An Antibody Fv Against a DUF1905 Domain-Containing Protein

The target is a DUF1905 domain-containing protein from Actinomycetota, and the binder is an antibody Fv, with residues numbered sequentially along each chain.

Target sequence: MVTKFKGVMIEWRGPSPFYFVPIPEGPSKKIKAMAAQLSYGWGVIPVLGKIGKTDFSTALIPKDGLYYLPIKNAVRFAEKLEVGSEVSVSISVGS

Starting binder, heavy chain then light chain: VH: EVKLVESGGGLVQPGGSLSLSCAASGFEYDIDLMTWVRQPPGKALEWLALIRILFGEDTTEYSASVKGRFTISRDNSQSILYLQMNALRAEDSATYYCTRLSVAHLDHRYWGQGTTLTVSS VL: DIQMTQSPASLSVSVGETVTITCRATKNYQLYLAWYQQKQGRSPQLLVYASSKLADGVPSRFSGSGSGTQFSLRINSLQSEDFGNYYCQHLFSKPITFGGGTKLEIK

Predicted structure:
């Protein structure tokens, strides 16, 4: 399954900064409807992502009724992403 | 460069306690799980415990063999993973590995070199 | 609980031979099975994840396959550095389970 969306990159401050793109409600509902078929027993959904020219592997994290897409520094720097900026994202599950 | 280094192994009497630590470096932020795996001499690998701290909440799990006796934790400011081991038994004698479970790939990608615990009277 | 039965427990083979190590699970875990190599005195290293995908830097003589409850690691044209212990592992659900191991020895 391939899903495209736009979201705004945020920072969550834990022991170190974490960067995420919250997935909008529409796409999050589609992913949630398929979660029993896509997730394993750990509560997260492994995905392949693409932003600009950069491909990456990660997992979607459920929070507050949405899914959150983690953005590692390698992706953030390669695509020059900034907190607060809108990001166009493509993700695929089950590849 | 990703690196995991265990320390704190040694010789302990039955019923004793010991705390292992694992220094993690070269990781940025992490949605992956940190885990402890042990290997008794000449025997197979055994998974023990995992922890993930994200959004201010810990997720911990334990194997039945150590639940209630072992506690996994980490230092929020130092990227140090701990395994507190209480009520030690002879069958706990093993090399203990700190590992990282990739949730994107579902594998243990990074392993420390191990630290050895011997429980003997 | 999910159990992994790994076979054979040991093999004695020559450099250049082809070997297959099998891992049987009580349930289908094709997407969640990994293979590890552990050389004497060293920590395990990932070879294969998701039953068939090679980890970075693993030589192409290694391959993983499987369907249903049976999974295999195949090593074509064994090299001297391939001797050691091999473990399968599932990651589908809790608890995480390793196979009992296969010791691969030089003949």
């Amino acid at each position: 399954m391939v899903t495209k969306f736009k979201g705004v990159m945020i920072e969550w401050r834990g022991p170190s900064p974490f960067y995420f793109v919250p997935i909008p409600e529409g796409p999050s509902k589609k992913i949630k409807a398929m979660a029993a078929q896509l997730s394993y027993g750990w509560g997260v959904i492994p995905v392949l992502g693409k932003i600009g020219k950069t491909d990456f592997s990660t997992a979607l994290i459920p929070k507050d009724g949405l899914y959150y897409l983690p953005i590692k520094n390698a992706v953030r720097f390669a695509e020059k992403l900034e907190v607060g900026s809108e990001v166009s994202v493509s993700i695929s599950v089950g590849s | 460069e990703v690196k995991l280094v265990e320390s704190g192994g040694g010789l302990v009497q039955p019923g004793g306690s010991l705390s292992l630590s694992c220094a993690a470096s070269g990781f940025e932020y992490d949605i992956d799980l940190m885990t402890w795996v042990r290997q008794p001499p000449g025997k197979a690998l055994e998974w023990l415990a995992l922890i993930r701290i994200l959004f201010g909440e810990d997720t911990t799990e334990y194997s039945a063999s150590v639940k209630g006796r072992f506690t996994i934790s980490r230092d929020n400011s130092q990227s140090i993973l701990y395994l507190q081991m209480n009520a030690l038994r002879a069958e706990d004698s093993a090399t203990y590995y700190c590992t990282r479970l990739s949730v994107a790939h579902l594998d243990h990608r990074y392993w420390g070199q191990g630290t050895t615990l011997t429980v003997s009277s | 609980d999910i159990q992994m039965t790994q076979s054979p427990a040991s093999l004695s083979v020559s450099v250049g031979e082809t070997v297959t190590i099998t891992c049987r699970a009580t349930k289908n875990y094709q997407l969640y099975l990994a293979w590890y190599q552990q050389k004497q005195g060293r920590s395990p290293q990932l070879l294969v994840y998701a039953s068939s995908k090679l980890a970075d830097g693993v030589p192409s003589r290694f391959s993983g396959s499987g369907s249903g409850t049976q999974f295999s690691l195949r090593i074509n044209s064994l090299q001297s550095e391939d001797f050691g212990n091999y473990y399968c592992q599932h990651l589908f659900s809790k608890p995480i389970t390793f196979g009992g191991g296969t010791k691969l020895e030089i003949k």

The structures described here are computed, and the verdicts on binding are drawn from those predicted interfaces; nothing was measured.

The first step was heavy-chain F55Y, which, compared with the incumbent starting design, was predicted to reduce affinity for the target. Phe55, in CDR-H2, had packed against the target's Trp12, Phe20 and Lys63. The model gave Tyr55 no dependable position. Tyrosine adds a polar hydroxyl to the ring, which may have suited this largely aromatic surface less well. The incumbent stayed.

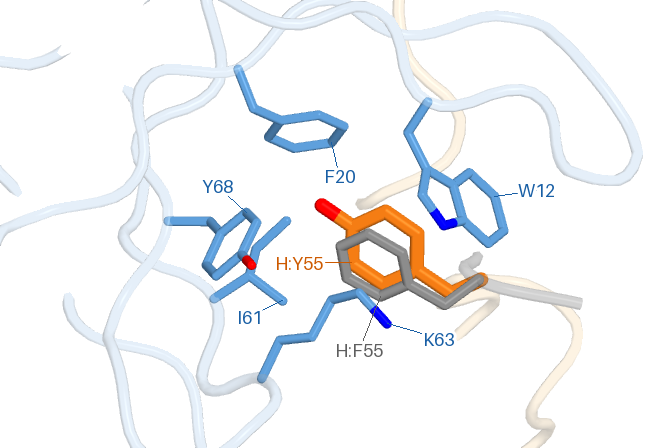
Heavy-chain F55Y (old side chain gray, new one orange) beside the target's Trp12, Phe20 and Lys63 (blue), and its predicted consequence for complex formation: a loss. In every panel, a dashed line is a polar contact in that particular model; some don't hold up in repeat predictions, and the text doesn't count them.

Heavy-chain A104N was predicted to leave the binder's hold on the target looser than the incumbent's. Ala104, in CDR-H3, had rested against the target's Ser57 and Thr58. Asn104 could not be placed with confidence. Asparagine is both larger and more polar than alanine, and either property may have disturbed this small contact. The change was dropped.

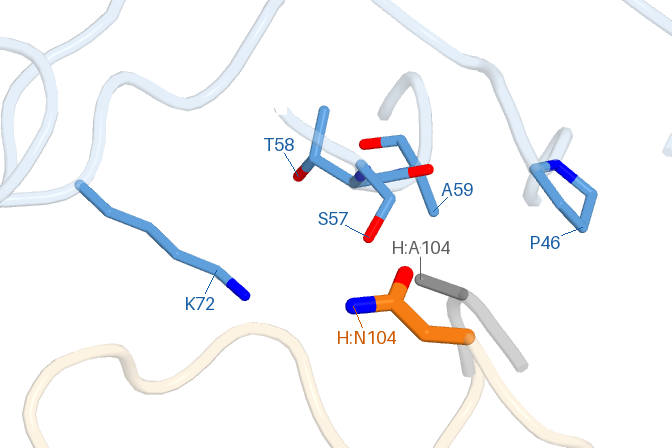
Heavy-chain A104N near the target's Ser57 and Thr58, and its predicted consequence for complex formation: a loss.

Heavy-chain Y29S, compared with the incumbent, was predicted to preserve affinity for the target, more or less. Tyr29, in CDR-H1, had packed on the target's Phe18, Ile71 and Lys72, while its side chain hydrogen-bonded to the backbone of the latter two. Ser29 instead hydrogen-bonded to Ser16 and to the backbone of Pro17. These new polar contacts may have offset the lost aromatic packing. With no clear gain, the incumbent kept its tyrosine.

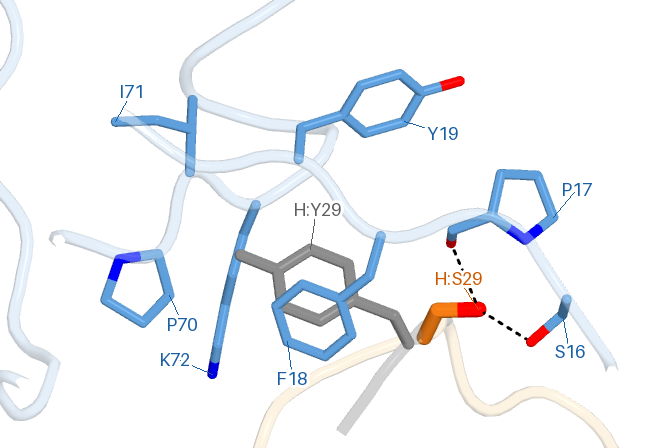
Heavy-chain Y29S near the target's Ser16, Pro17, Phe18 and Lys72, and its predicted consequence for complex formation: no clear difference.

Heavy-chain F55R/G56H was predicted to leave the hold on the target looser than the incumbent's. Both residues lie in CDR-H2. Phe55 had packed on the target's Trp12, Phe20 and Lys63, and Gly56 had only grazed Trp12. Neither replacement settled into a trustworthy position. Arginine's positive charge may have been unwelcome beside Lys63, though the pair does not show how much each change mattered. The incumbent stood.

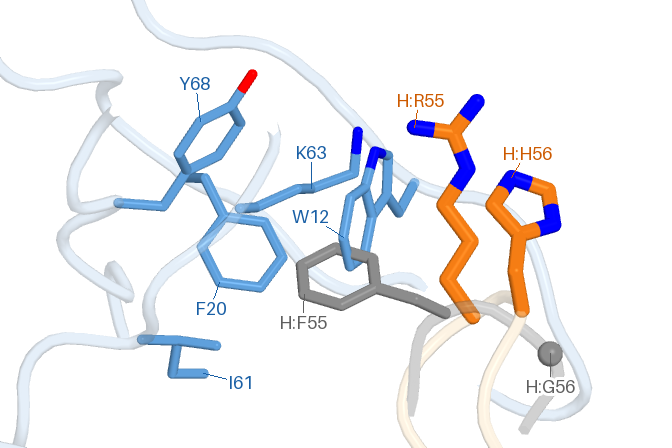
Heavy-chain F55R/G56H near the target's Trp12, Phe20 and Lys63, and its predicted consequence for complex formation: a loss.

Heavy-chain E28M/I53R, compared with the incumbent, was predicted to reduce affinity for the target. Glu28, in CDR-H1, had packed on the target's Lys72 and Asn73 and hydrogen-bonded to the backbone of Asn73. Ile53, in CDR-H2, had made no lasting contact. Both new side chains were placed uncertainly. Methionine cannot supply glutamate's negative charge near Lys72, which may have contributed, but the two effects were not separated. Neither change was kept.

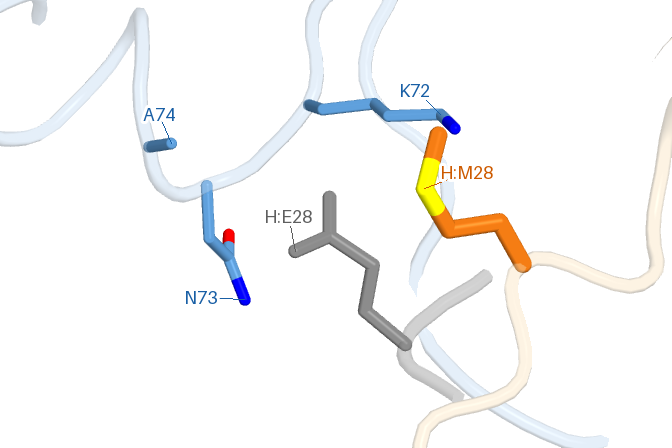
Heavy-chain E28M, from the step E28M/I53R, near the target's Lys72 and Asn73, with the pair's predicted consequence for complex formation: a loss.

Heavy-chain D30N with light-chain K94M was predicted to leave the hold on the target looser than the incumbent's. Asp30, in CDR-H1, had made slight contact with the target's Phe18; Lys94, in CDR-L3, had packed on Trp42. The model was unsure where either replacement sat. Asparagine removed a negative charge and methionine a positive one, but the contacts do not reveal which change did the harm. Both were set aside.

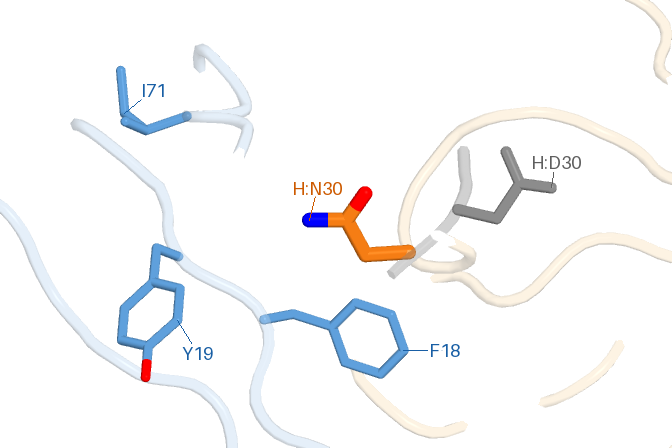
Heavy-chain D30N, from the step that also carried light-chain K94M, near the target's Phe18, with the pair's predicted consequence for complex formation: a loss.

Light-chain K94M/P95T, compared with the incumbent, was predicted to enhance affinity for the target. Both positions are in CDR-L3. Met94 kept the packing on the target's Trp42 that Lys94 had made, while residue 95 touched nothing steadily before or after. Nearby, light-chain Ser93 gained a backbone-to-backbone hydrogen bond with Tyr40, though light-chain Ile96 lost its packing on Trp42. An uncharged side chain may suit the tryptophan better, but credit belongs to the pair. This design became the incumbent.

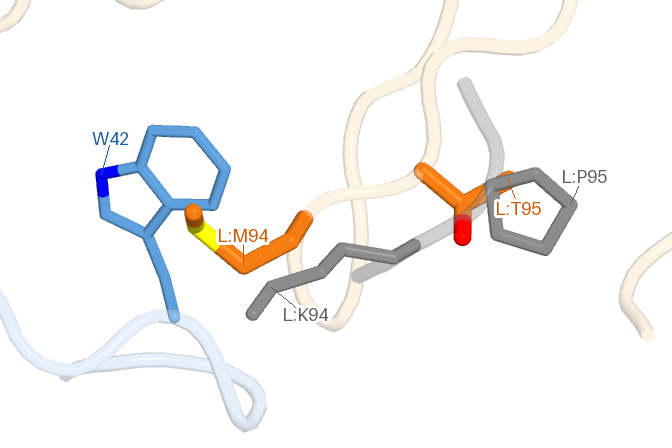
Light-chain K94M/P95T near the target's Trp42, and its predicted consequence for complex formation: a gain.

Heavy-chain Y29E/A104V was predicted to leave the hold on the target looser than the incumbent's. Tyr29 had packed on the target's Phe18, Ile71 and Lys72 and hydrogen-bonded to the backbone of Ile71, Lys72 and Asn73; Ala104 had packed on Ser57 and Thr58. Neither Glu29 nor Val104 found a reliable place. Glutamate gave up an aromatic ring and valine added bulk, so either may have hurt. The incumbent was retained.

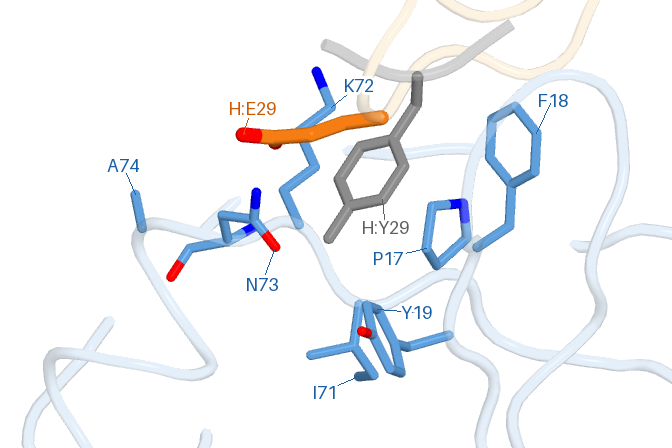
Heavy-chain Y29E, from the step Y29E/A104V, near the target's Phe18, Ile71 and Lys72, with the pair's predicted consequence for complex formation: a loss.

Heavy-chain Y29V with light-chain S93F, compared with the incumbent, was predicted to reduce affinity for the target. Val29 packed on the target's Ser16 and Phe18, but the tyrosine's contacts with Ile71 and Lys72 and its hydrogen bonds were gone. Phe93 kept the backbone bond to Tyr40 and packed on that residue rather than Gly41. Heavy-chain Glu61 also gained packing on Trp42. Valine's lack of a polar group may explain part of the decline. The pair was not adopted.

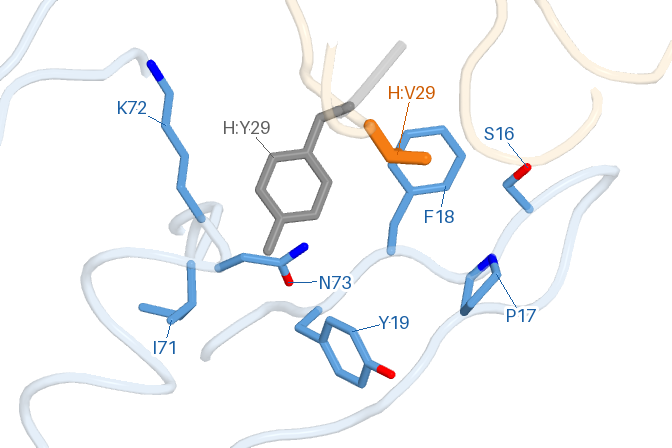
Heavy-chain Y29V, from the step that also carried light-chain S93F, near the target's Ser16, Phe18 and Lys72, with the pair's predicted consequence for complex formation: a loss.

Heavy-chain D30N with light-chain F92M was predicted to leave the hold on the target looser than the incumbent's. Asp30 had packed on the target's Phe18, and Phe92, in CDR-L3, on Tyr40. Both substitutes were poorly defined in the model. Replacing Phe92 removed an aromatic ring facing Tyr40, a possible cost, but the loss cannot be divided between the chains. The incumbent remained.

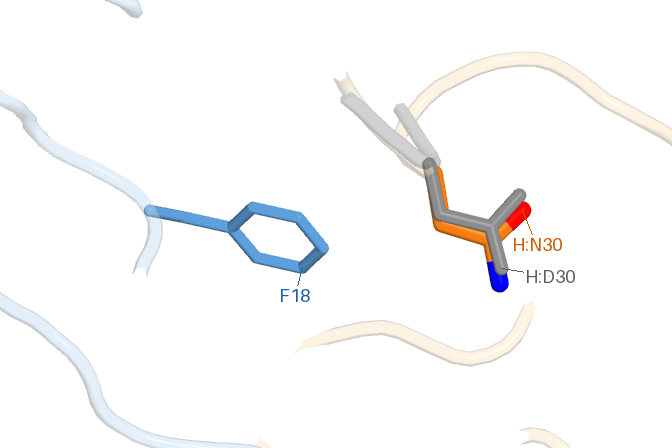
Heavy-chain D30N, from the step that also carried light-chain F92M, near the target's Phe18, with the pair's predicted consequence for complex formation: a loss.

Heavy-chain A104S/L106S, compared with the incumbent, was predicted to reduce affinity for the target by a large margin. Both residues are in CDR-H3. Ala104 had packed on the target's Ser57 and Thr58, and Leu106 had lightly touched Pro46. Neither serine could be positioned with confidence. Two nonpolar side chains had become polar, which may have weakened this part of the loop, though their shares are unknown. The incumbent was unchanged.

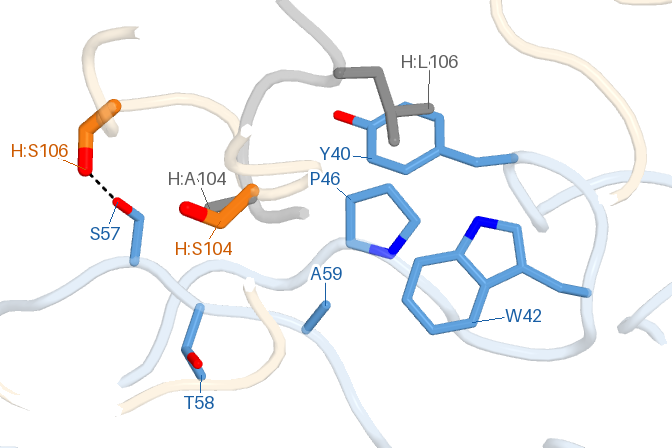
Heavy-chain A104S/L106S near the target's Pro46, Ser57 and Thr58, and its predicted consequence for complex formation: a large loss.

Heavy-chain D30M/V103Y was predicted to leave the hold on the target looser than the incumbent's. Met30 packed on the target's Trp12 and Phe18, and Tyr103, in CDR-H3, exchanged valine's contact with Ala59 for Trp42, Val44 and Ile61. Meanwhile heavy-chain Glu28 lost its contacts with Asn73, and Tyr29 its packing on Phe18. The much larger Tyr103 may have shifted its surroundings, but the added contacts alone would not have foretold a loss. The incumbent held.

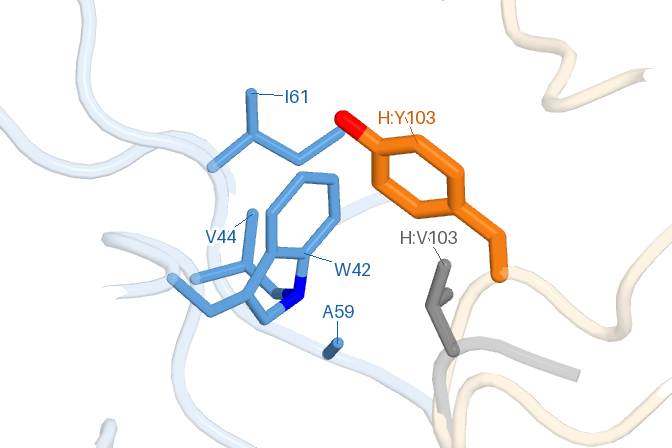
Heavy-chain V103Y, from the step D30M/V103Y, near the target's Trp42, Val44, Ala59 and Ile61, with the pair's predicted consequence for complex formation: a loss.

Heavy-chain I53F with light-chain M94V, compared with the incumbent, was predicted to enhance affinity for the target. Ile53 had lacked a steady partner; Phe53 packed on the target's Trp12 and Pro15, and heavy-chain Tyr29 now reached the same two residues. Val94 packed on Gly41 and Trp42, but light-chain Ser93 lost its backbone bond to Tyr40. The new aromatic contact is a plausible source of the gain, although the step did not isolate it. Both changes entered the incumbent.

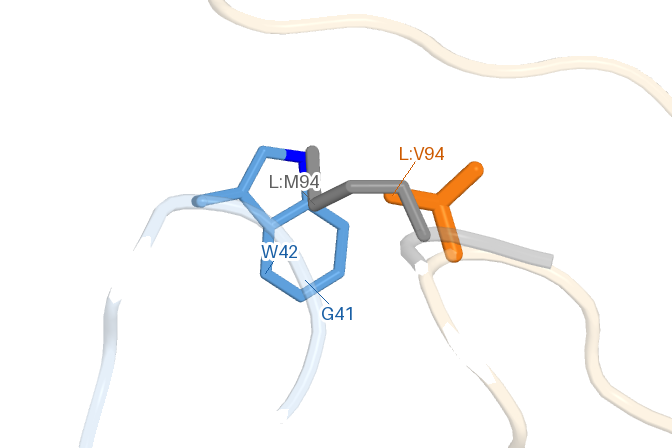
Light-chain M94V, from the step that also carried heavy-chain I53F, near the target's Gly41 and Trp42, with the pair's predicted consequence for complex formation: a gain.

Heavy-chain I31M was predicted to leave the hold on the target much looser than the incumbent's. Ile31, in CDR-H1, had packed on the target's Phe18, Ile61 and Pro70. Met31 had no well-determined position. Both side chains are nonpolar, so polarity is not the issue; methionine's greater length may have fitted poorly. Isoleucine was kept.

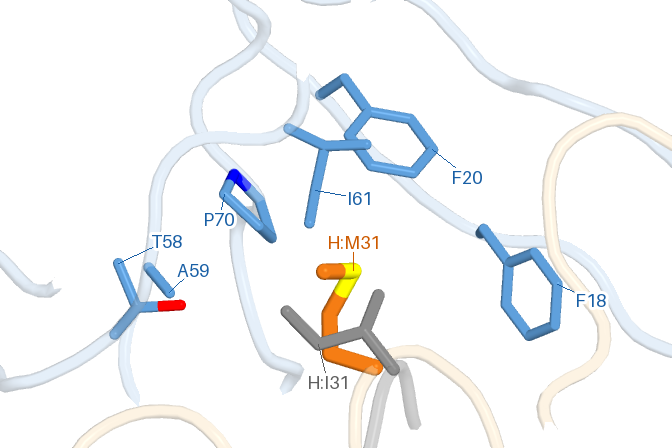
Heavy-chain I31M near the target's Phe18, Ile61 and Pro70, and its predicted consequence for complex formation: a large loss.

Light-chain V94M, compared with the incumbent, was predicted to enhance affinity for the target. Met94 packed on the target's Tyr40 as well as Gly41 and Trp42, and formed a backbone-to-backbone hydrogen bond with Tyr40. Light-chain Ser93 exchanged its backbone bond to Gly41 for one to Tyr40, and heavy-chain Arg52 gained packing on Trp42. Methionine's longer side chain may have allowed the wider contact. It was carried forward, with heavy-chain Phe53 still in place.

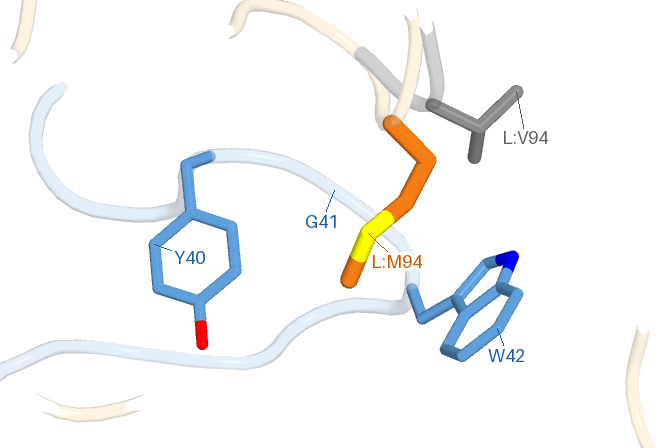
Light-chain V94M near the target's Tyr40, Gly41 and Trp42, and its predicted consequence for complex formation: a gain.

Light-chain M94I was predicted to leave the hold on the target looser than the incumbent's. Ile94 packed on the same target residues, Tyr40, Gly41 and Trp42, and kept the backbone bond to Tyr40. These contacts do not explain the decline. Met94 stayed.

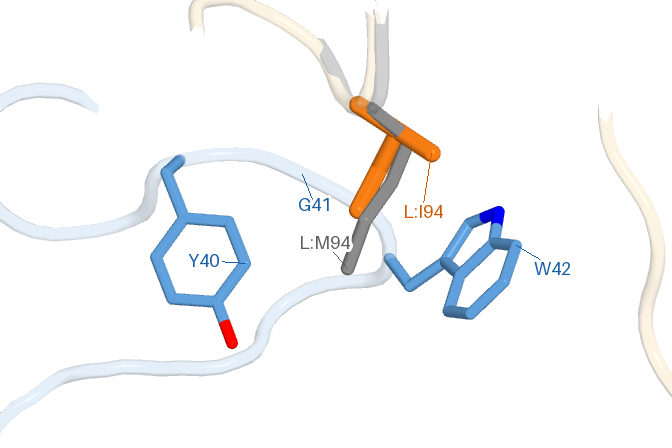
Light-chain M94I near the target's Tyr40, Gly41 and Trp42, and its predicted consequence for complex formation: a loss.

The overall best was therefore the design with heavy-chain I53F and light-chain K94M/P95T, predicted to bind far better than the start.

Final binder, heavy chain then light chain: VH: EVKLVESGGGLVQPGGSLSLSCAASGFEYDIDLMTWVRQPPGKALEWLALIRFLFGEDTTEYSASVKGRFTISRDNSQSILYLQMNALRAEDSATYYCTRLSVAHLDHRYWGQGTTLTVSS VL: DIQMTQSPASLSVSVGETVTITCRATKNYQLYLAWYQQKQGRSPQLLVYASSKLADGVPSRFSGSGSGTQFSLRINSLQSEDFGNYYCQHLFSMTITFGGGTKLEIK

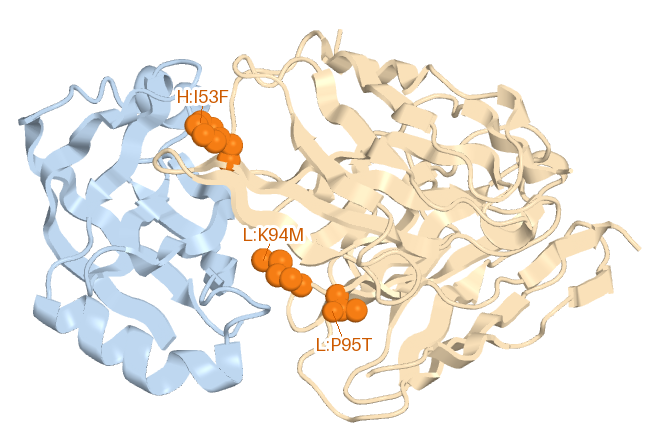
The whole predicted complex, with the target pale blue, the binder pale orange and the side chains that differ from the start shown as orange spheres.

The predictions favor a binder that covers the target's Trp12, Phe18, Phe20, Ile61 and Pro70 with nonpolar side chains from the heavy chain. Phe55 should stay phenylalanine, since tyrosine alone lowered the prediction and arginine did so in a pair. Ile31 should not become methionine. Phe53 is favored beside Trp12 and Pro15: the final design differs from the one that first carried K94M/P95T only by this residue, and ranked above it. At the target's Ser57 and Thr58, Ala104 is the safest choice; asparagine failed alone, valine and serine only in pairs. Around Tyr40, Gly41 and Trp42, light-chain Met94 was preferred to valine and isoleucine once Phe53 was present, while its advantage over lysine was seen only together with P95T.

Near the target's Lys72 and Asn73, the negative charges of heavy-chain Glu28 and Asp30 look worth keeping: in the final model Asp30 forms a salt bridge with Lys72 and Glu28 a hydrogen bond with Asn73. Their replacements were tried only in losing pairs, so that advice is tentative. Tyr29 is more tolerant, as serine roughly matched it, though glutamate and valine appeared in losing pairs. Heavy-chain Val103 and Leu106 and light-chain Phe92 are also best left alone, with the same reservation.